Varying an antibody Fv against a GNAT family acetyltransferase

The target was the N-acetylglutamate synthase-like GNAT family acetyltransferase of Oikeobacillus pervagus.

Target sequence (residues cited without a prefix): MLKTIRKASEKDVDRIMKFLQEAKVSTADVDSQLHPFLLLESDNGEVLATLGIHMQEGKGLLRSLVISPCVEQYEVVALFREAFKFAVEERLEKIYLYTKLNSAVDFFHLLGFQKVDVDDSPSFVKSYKQFSEAILMEKSFSV

Starting heavy (HC) and light (LC) chains, each numbered sequentially: VH: QVQLVQSGAEVKKPGASVKVSCKASGYTFTSYKISWVRQAPGQGLEWMGVISPYASTQYAQKLQGRVTMTTDTSTSTAYMELRSLRSDDTAVYYCARSTVWGMDVWGQGTTVTVSS VL: DIQMTQSPSSLSASVGDRVTITCRASEDIDFFLSWYQQKPGKAPKLLIYAAIILHTGVPSRFSGSGSGTDFTLTISSLQPEDFATYYCQQRLLGHTFGQGTKLEIK

Predicted starting complex, target first:
Amino acid sequence: MLKTIRKASEKDVDRIMKFLQEAKVSTADVDSQLHPFLLLESDNGEVLATLGIHMQEGKGLLRSLVISPCVEQYEVVALFREAFKFAVEERLEKIYLYTKLNSAVDFFHLLGFQKVDVDDSPSFVKSYKQFSEAILMEKSFSV
Amino acid sequence: QVQLVQSGAEVKKPGASVKVSCKASGYTFTSYKISWVRQAPGQGLEWMGVISPYASTQYAQKLQGRVTMTTDTSTSTAYMELRSLRSDDTAVYYCARSTVWGMDVWGQGTTVTVSS
Amino acid sequence: DIQMTQSPSSLSASVGDRVTITCRASEDIDFFLSWYQQKPGKAPKLLIYAAIILHTGVPSRFSGSGSGTDFTLTISSLQPEDFATYYCQQRLLGHTFGQGTKLEIK
Repeated sequence: MLKTIRKASEKDVDRIMKFLQEAKVSTADVDSQLHPFLLLESDNGEVLATLGIHMQEGKGLLRSLVISPCVEQYEVVALFREAFKFAVEERLEKIYLYTKLNSAVDFFHLLGFQKVDVDDSPSFVKSYKQFSEAILMEKSFSV
Repeated sequence: QVQLVQSGAEVKKPGASVKVSCKASGYTFTSYKISWVRQAPGQGLEWMGVISPYASTQYAQKLQGRVTMTTDTSTSTAYMELRSLRSDDTAVYYCARSTVWGMDVWGQGTTVTVSS
Repeated sequence: DIQMTQSPSSLSASVGDRVTITCRASEDIDFFLSWYQQKPGKAPKLLIYAAIILHTGVPSRFSGSGSGTDFTLTISSLQPEDFATYYCQQRLLGHTFGQGTKLEIK
């Protein structure tokens, strides 16, 4: 059976909210703003992963990453590569993410992110920092 | 407390079939894939295939047509059936929970002996 | 199927030695490779995933490197409990294993 990666639409809101709630992740990004989401779906339409993309002033912040444990590693990579394609199509100069785990840092390095100082990041990115120990990572795109 | 418990050892004749069970506990069975791996005596690990929570399967090319993997979500049990057994199917058969990170929890193994 | 070839098939080493085991894929598998340890009579145990990332609880003397087709598992200072058989596994198309590398005490 073939899994798909696609942009969410208005019809997906309830399904995304349910998936985030079951993972105990904030649904505020889904309710209050029409931010782009990417979905990984099974062939019977079940949500297997989500990735939200907040855009401001030519920069992006990746948020609300939730991955079902049954997802394959190459599917996680495919989800991020679709996010990079989307970022290039939207002419984003850079994208950011926060992470708390050192093993996740190593994984994001494999995807082309690098650690950066929060103080050097855009103010909207700073405003999303929720934990003092969070590590900010950045990926740049060539123009 | 995540645990996979497999059915007991089997002795079979060539041409028969074997069905090995793998009962899961301590986690949400429908959230993970189950992989099957076998190991002939003195040999390395051989990946046999994987079944998703949605009954989607992928089998090793060598075994295509002889193997069937199924699940019963009501009992949290995975099954592997191997048909048209040959003497070189003699092995220990493992089930393992597959995640995005790899095969992190393994069953104890089931010895299947195929002899005339 | 993607073929995985390990080298060497076996080796002998002493406690404290640095050991390197290699794994080669028949085609590009990016970083979709895991390493496992298996002791006699036991099920395998996951050591490394994504070619370089240590699984939870794995000692830091283990490390992985490589991408594409050539991969390496390194044990920086062997301990008595490290004598085992080691397997690589590609996780791109199917999940085929290498033939294994048996690490024995010298």

All structures and binding effects here were predicted by computer, not measured.

Step 1 made the changes HC S52->V and HC V100->I. The serine had no stable contact, while the valine lay against target V71, E72 and Q73. The variant was predicted to perform far better than the start and became the running best. HC V52 now met P69 and C70, and HC I100 traded V71 for V76 while keeping its backbone hydrogen bond to Q73. HC K33 also gained a hydrogen bond to the V71 backbone. The added nonpolar bulk probably seated this target loop better, though neither change was tested alone.

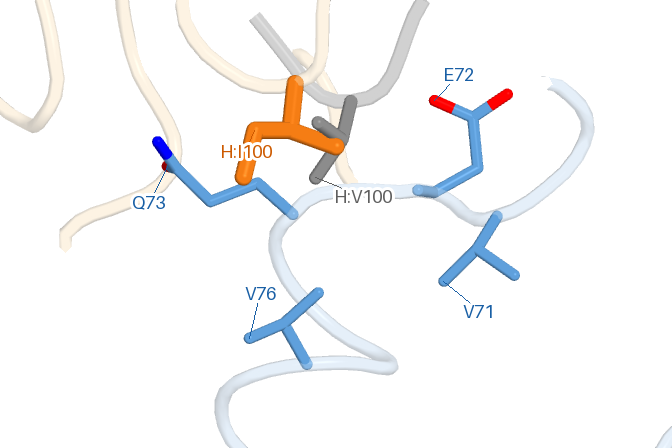
HC V100->I, old side chain gray and new orange, with target V71, E72, Q73 and V76 in blue. Here and below, any dashes link polar atoms that lie close in one sampled model; some don't hold up in repeat predictions, and the text doesn't count them.

Step 2 introduced HC A55->S and HC Q58->E at positions lacking stable contacts. Here the changes raised predicted binding, and both were kept. HC S55 only grazed C70, and HC E58 sat near the similarly charged E72, so the contacts did not explain the gain.

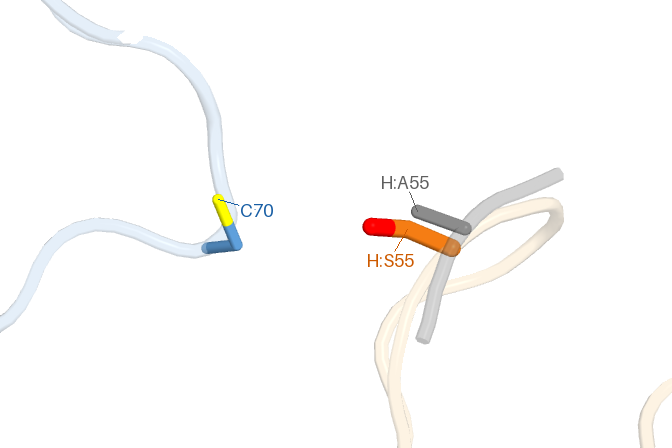
HC A55->S beside target C70.

Step 3 paired HC K33->H with LC I53->Y. The lysine touched C70, hydrogen-bonded to V71 and formed a salt bridge with E72; the isoleucine rested on D106, F107 and L110. In summary, the prediction was a large setback, and the pair was dropped. No reliable pose emerged. A shorter, mostly neutral histidine may have lost the salt bridge, or tyrosine may have crowded the helix.

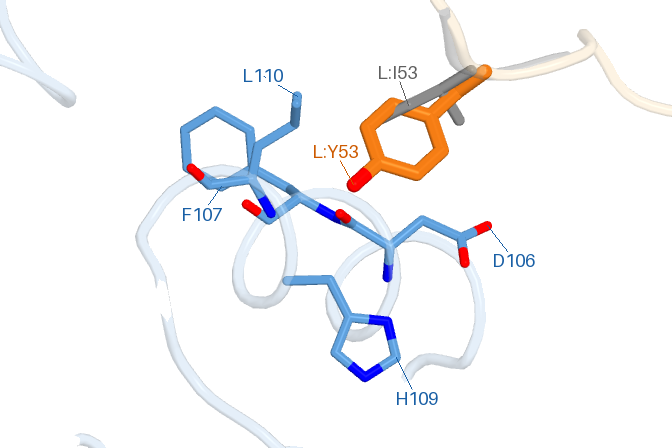
LC I53->Y, overlaid on the earlier pose, with target D106, F107, H109 and L110.

Step 4 tried HC K33->R, again at the partner of E72, with LC L92->R, where leucine contacted Y74. The variant was predicted to perform worse than the running best and was set aside. LC R92 still met Y74. HC R33 kept the salt bridge but shifted from C70 to P69 and lost the bond to V71, suggesting that charge alone might not replace lysine's fit.

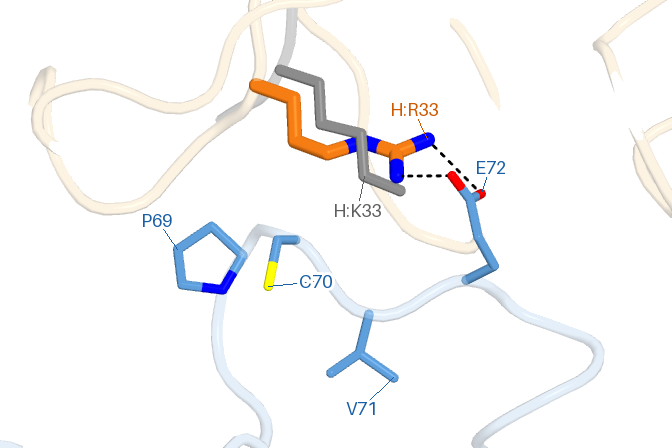
HC K33->R with target P69, C70, V71 and E72.

Step 5 combined HC S31->T and LC F32->W. The serine brushed P69, and the phenylalanine nestled against Q73, Y74 and V77. Here modelled binding fell sharply, and neither change was kept. The complex could not be placed confidently, but tryptophan's larger ring may have overfilled the space beside that helix.

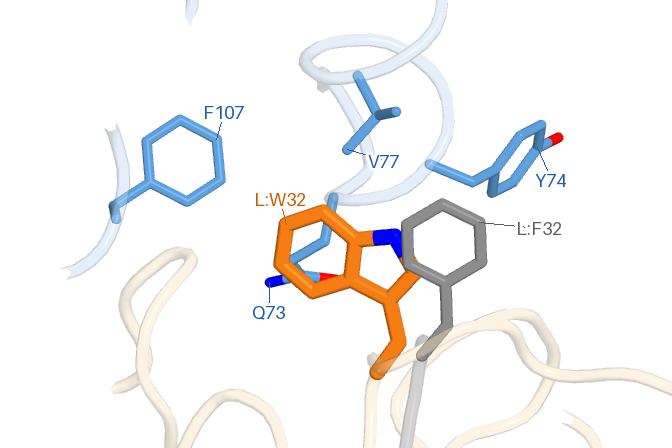
LC F32->W with target Q73, Y74, V77 and F107.

Step 6 replaced the same phenylalanine through LC F32->R and added LC I52->R, where isoleucine touched L110. The computed result was a large setback, leaving the running best unchanged. No dependable pose was found; placing two charges against largely nonpolar surfaces was a plausible cause.

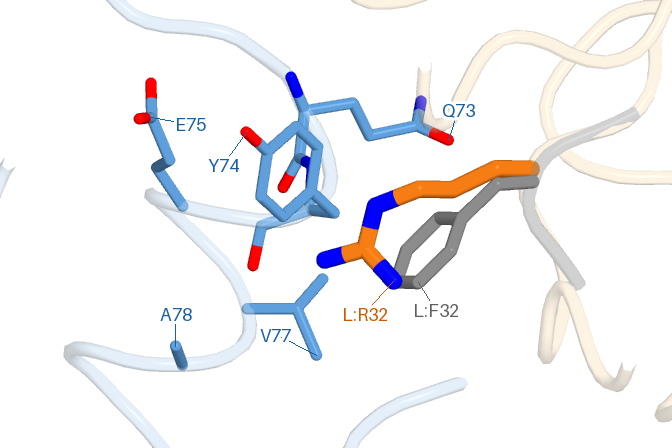
LC F32->R, overlaid on the earlier pose, with target Q73, Y74, E75, V77 and A78.

Step 7 made HC I100->P and LC I52->K. The first isoleucine contacted E72, Q73 and V76, and the second L110. The variant was predicted to perform on par with the running best and was not adopted. HC P100 met P69, V71, Q73 and V76 and preserved the backbone bond to Q73. LC K52 still reached L110, perhaps through its hydrocarbon stem. This tolerance of charge pointed to LC F32->R as the likelier problem in step 6.

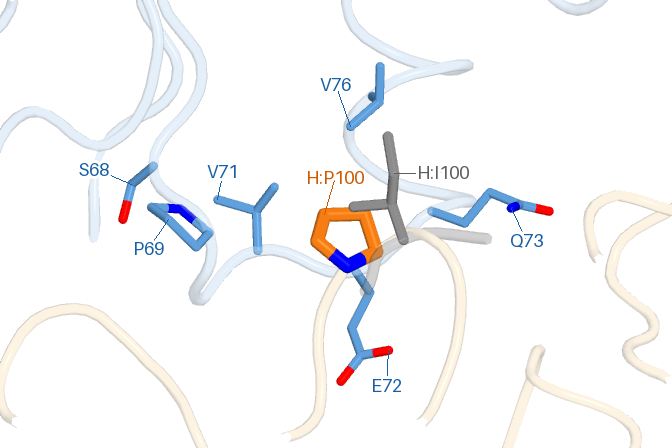
HC I100->P with target P69, V71, E72, Q73 and V76.

Step 8 joined the reversion HC V52->S to LC D30->M. The valine lay against P69 and C70, and the aspartate formed a salt bridge with R81. Here predicted binding dropped steeply, and both changes were discarded. The pose was uncertain, but losing nonpolar packing and a charge pair could have loosened both chains.

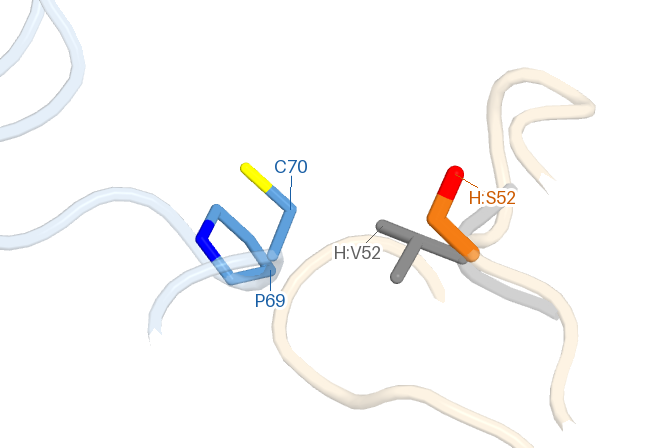
HC V52->S, overlaid on the earlier pose, with target P69 and C70.

Step 9 tested LC F31->R and LC A50->Y. The phenylalanine covered V77 and L110, while the alanine just reached Q73 and L110. The prediction amounted to a setback, so the running best stood. LC Y50 pressed against Q73, V77, F107 and L110, but LC R31 only skimmed Q73 and L110. The new ring apparently did not make up for the lost one.

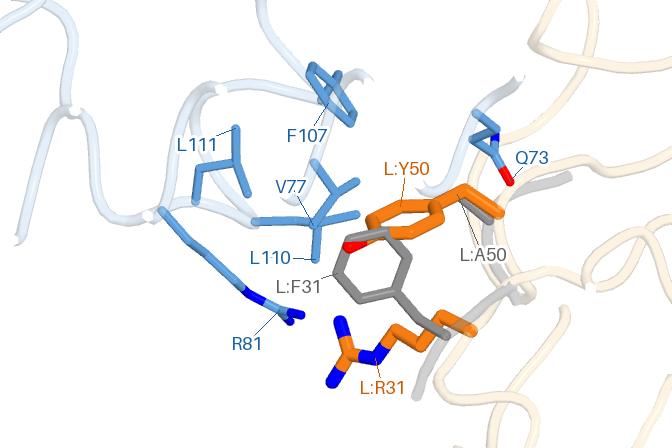
LC A50->Y and LC F31->R with target Q73, V77, R81, F107, L110 and L111.

Step 10 brought in HC S56->R and LC D30->G. The serine lightly touched M1 and C70, and the aspartate paired with R81. The variant was predicted to perform far worse than the running best and was dropped. HC R56 leaned on M1, while LC G30 made no lasting contact. The missing salt bridge was a likely cause, consistent with step 8, although neither step isolated it.

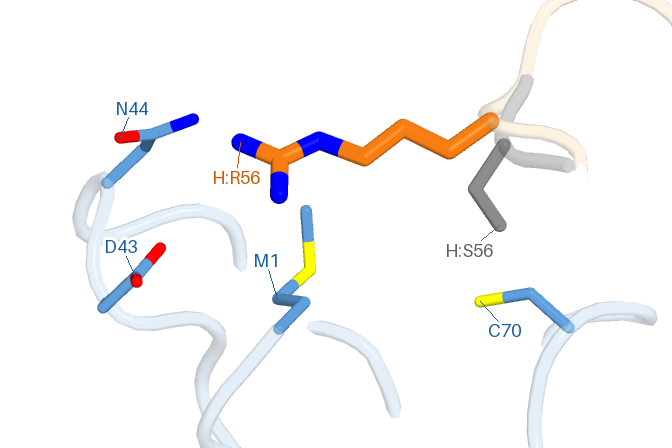
HC S56->R with target M1, D43, N44 and C70.

Step 11 altered the same serine through HC S56->P, alongside LC R91->N, where arginine grazed Y74. Here the changes raised predicted binding, and both were carried forward. HC P56 had no stable contact and LC N91 still only grazed Y74, so the contacts offered no explanation. Proline may have stiffened its loop, or removing the arginine may have helped indirectly.

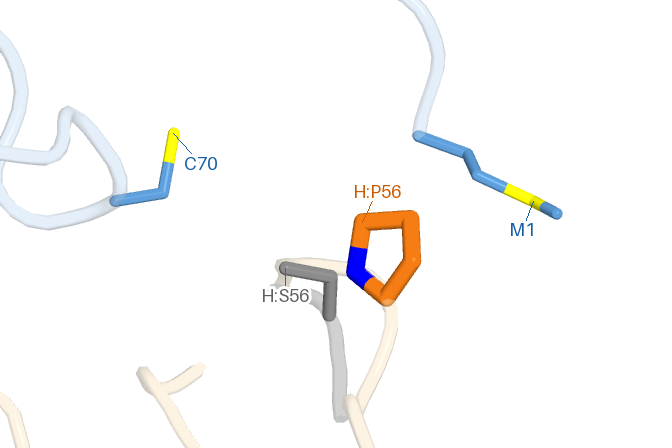
HC S56->P with target M1 and C70.

Step 12 coupled HC K33->G with HC W101->F. The lysine engaged the loop from P69 to E72, and the tryptophan rested on F107. The modelled outcome was a setback, and the pair was not kept. HC F101 retained the F107 contact, whereas HC G33 had no hold on the loop, making the lost lysine the likelier cause.

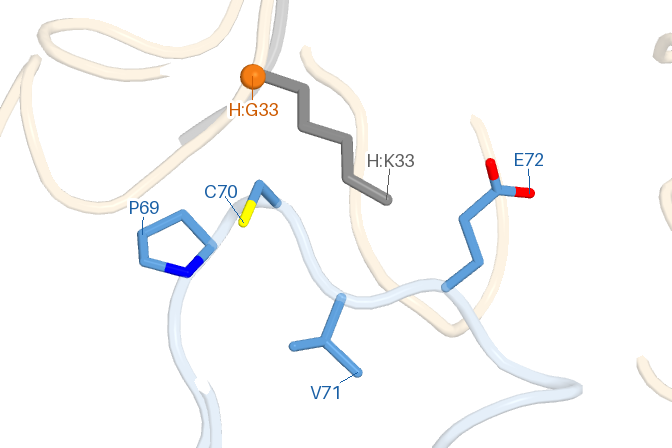
HC K33->G with target P69, C70, V71 and E72.

Step 13 made HC V52->S and LC F32->Y. The valine touched P69 and C70, and the phenylalanine Q73, Y74 and V77. The variant was predicted to perform far worse than the running best and was discarded. LC Y32 kept the same partners, but HC S52 scarcely reached C70, and HC K33 lost its P69 contact and its bond to V71. This echoed step 1 in reverse, suggesting that valine helped position the loop for lysine, although a cost from tyrosine's hydroxyl remained possible.

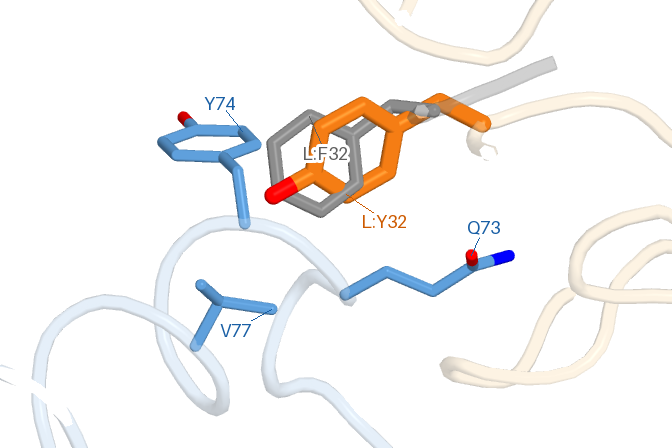
LC F32->Y with target Q73, Y74 and V77.

Step 14 combined HC T57->P, at a position without stable contacts, with HC W101->F, opposite F107. Here predicted binding held about steady, and the running best was retained. HC P57 stayed clear of the target and HC F101 still met F107. A smaller aromatic ring seemed sufficient, which further implicated HC K33->G in step 12.

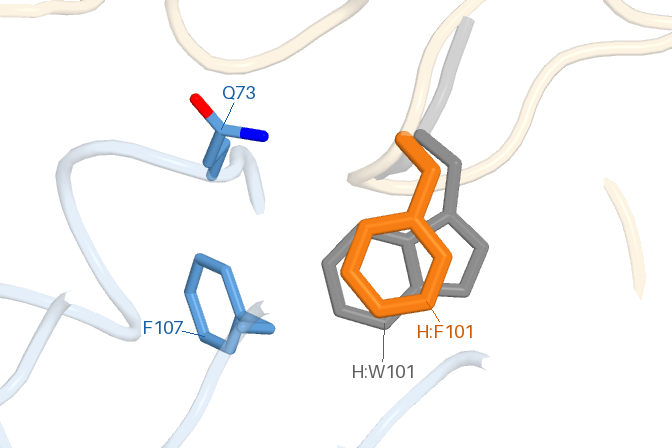
HC W101->F with target Q73 and F107.

Step 15 introduced HC S31->G and HC K33->Q. The serine brushed P69, while the lysine spanned P69 to E72. In summary, the prediction was a large setback, and neither change survived. No trustworthy pose was obtained, but neutral glutamine could not form the E72 salt bridge, which probably contributed.

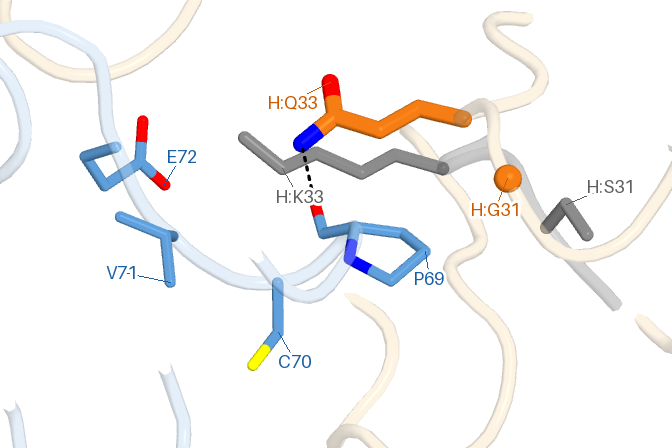
HC K33->Q and HC S31->G with target P69, C70, V71 and E72.

Step 16 revisited those loop-facing residues with HC S31->D and HC K33->G. The variant was predicted to perform far worse than the running best and was set aside. Its pose was unresolved. Losing the lysine presumably hurt again, and the steeper fall than in step 12 hinted at an added cost from aspartate.

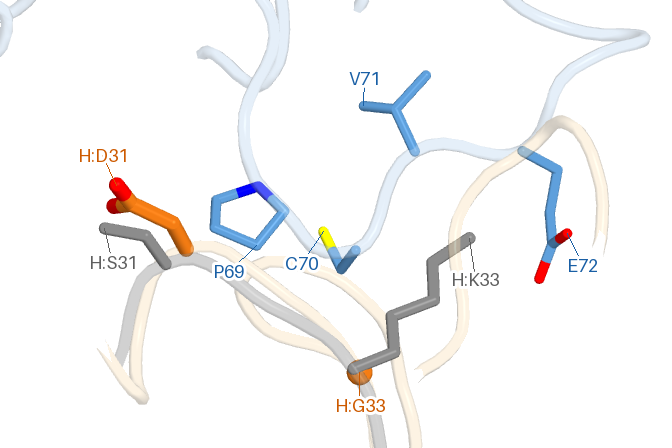
HC K33->G and HC S31->D, overlaid on the earlier pose, with target P69, C70, V71 and E72.

Step 17 applied HC W101->V and LC F32->M. The tryptophan contacted F107, and the phenylalanine Q73, Y74 and V77. Here computed binding fell greatly, and the changes were dropped. HC V101 lost F107 and merely skimmed Q73, while LC M32 kept Q73 and Y74 but lost V77. Neither replacement seemed to cover the helices as a broad ring had.

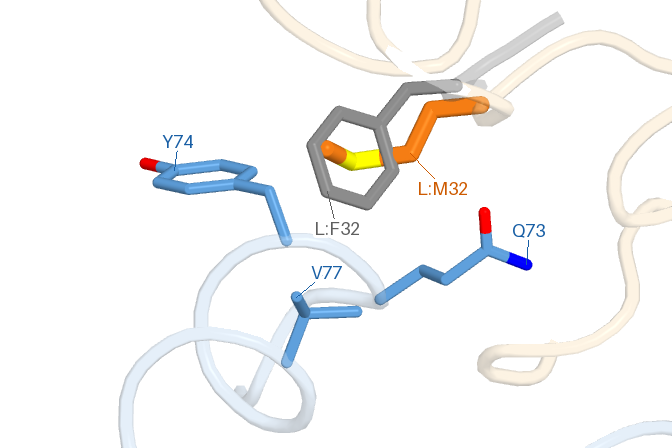
LC F32->M with target Q73, Y74 and V77.

The overall best design came from step 11 and carried HC S52->V, HC A55->S, HC S56->P, HC Q58->E, HC V100->I and LC R91->N. It was predicted to bind far better than the start, with a confidently modelled interface.

Final sequence: VH: QVQLVQSGAEVKKPGASVKVSCKASGYTFTSYKISWVRQAPGQGLEWMGVIVPYSPTEYAQKLQGRVTMTTDTSTSTAYMELRSLRSDDTAVYYCARSTIWGMDVWGQGTTVTVSS VL: DIQMTQSPSSLSASVGDRVTITCRASEDIDFFLSWYQQKPGKAPKLLIYAAIILHTGVPSRFSGSGSGTDFTLTISSLQPEDFATYYCQQNLLGHTFGQGTKLEIK

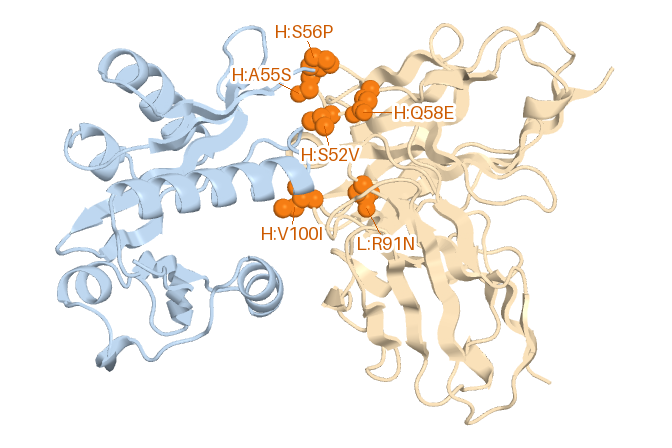
The final complex, with the target pale blue, the binder pale orange and side chains differing from the start as orange spheres.

At the target loop from P69 to E72, the predictions favored lysine at HC 33, for its salt bridge and hydrogen bond, supported by nonpolar valine at HC 52. HC 100 suited isoleucine, or apparently proline, with a backbone bond to Q73. Along the helices, they favored phenylalanines at LC 31 and LC 32, an aromatic ring at HC 101 against F107, and aspartate at LC 30 opposite R81. Aliphatic residues at LC 52, LC 53 and LC 92 completed the packing, though LC 52 tolerated lysine. With the caution that changes always came in pairs, the predictions argued against replacing HC K33 or LC F32, returning HC 52 to serine, or removing the charge at LC 30.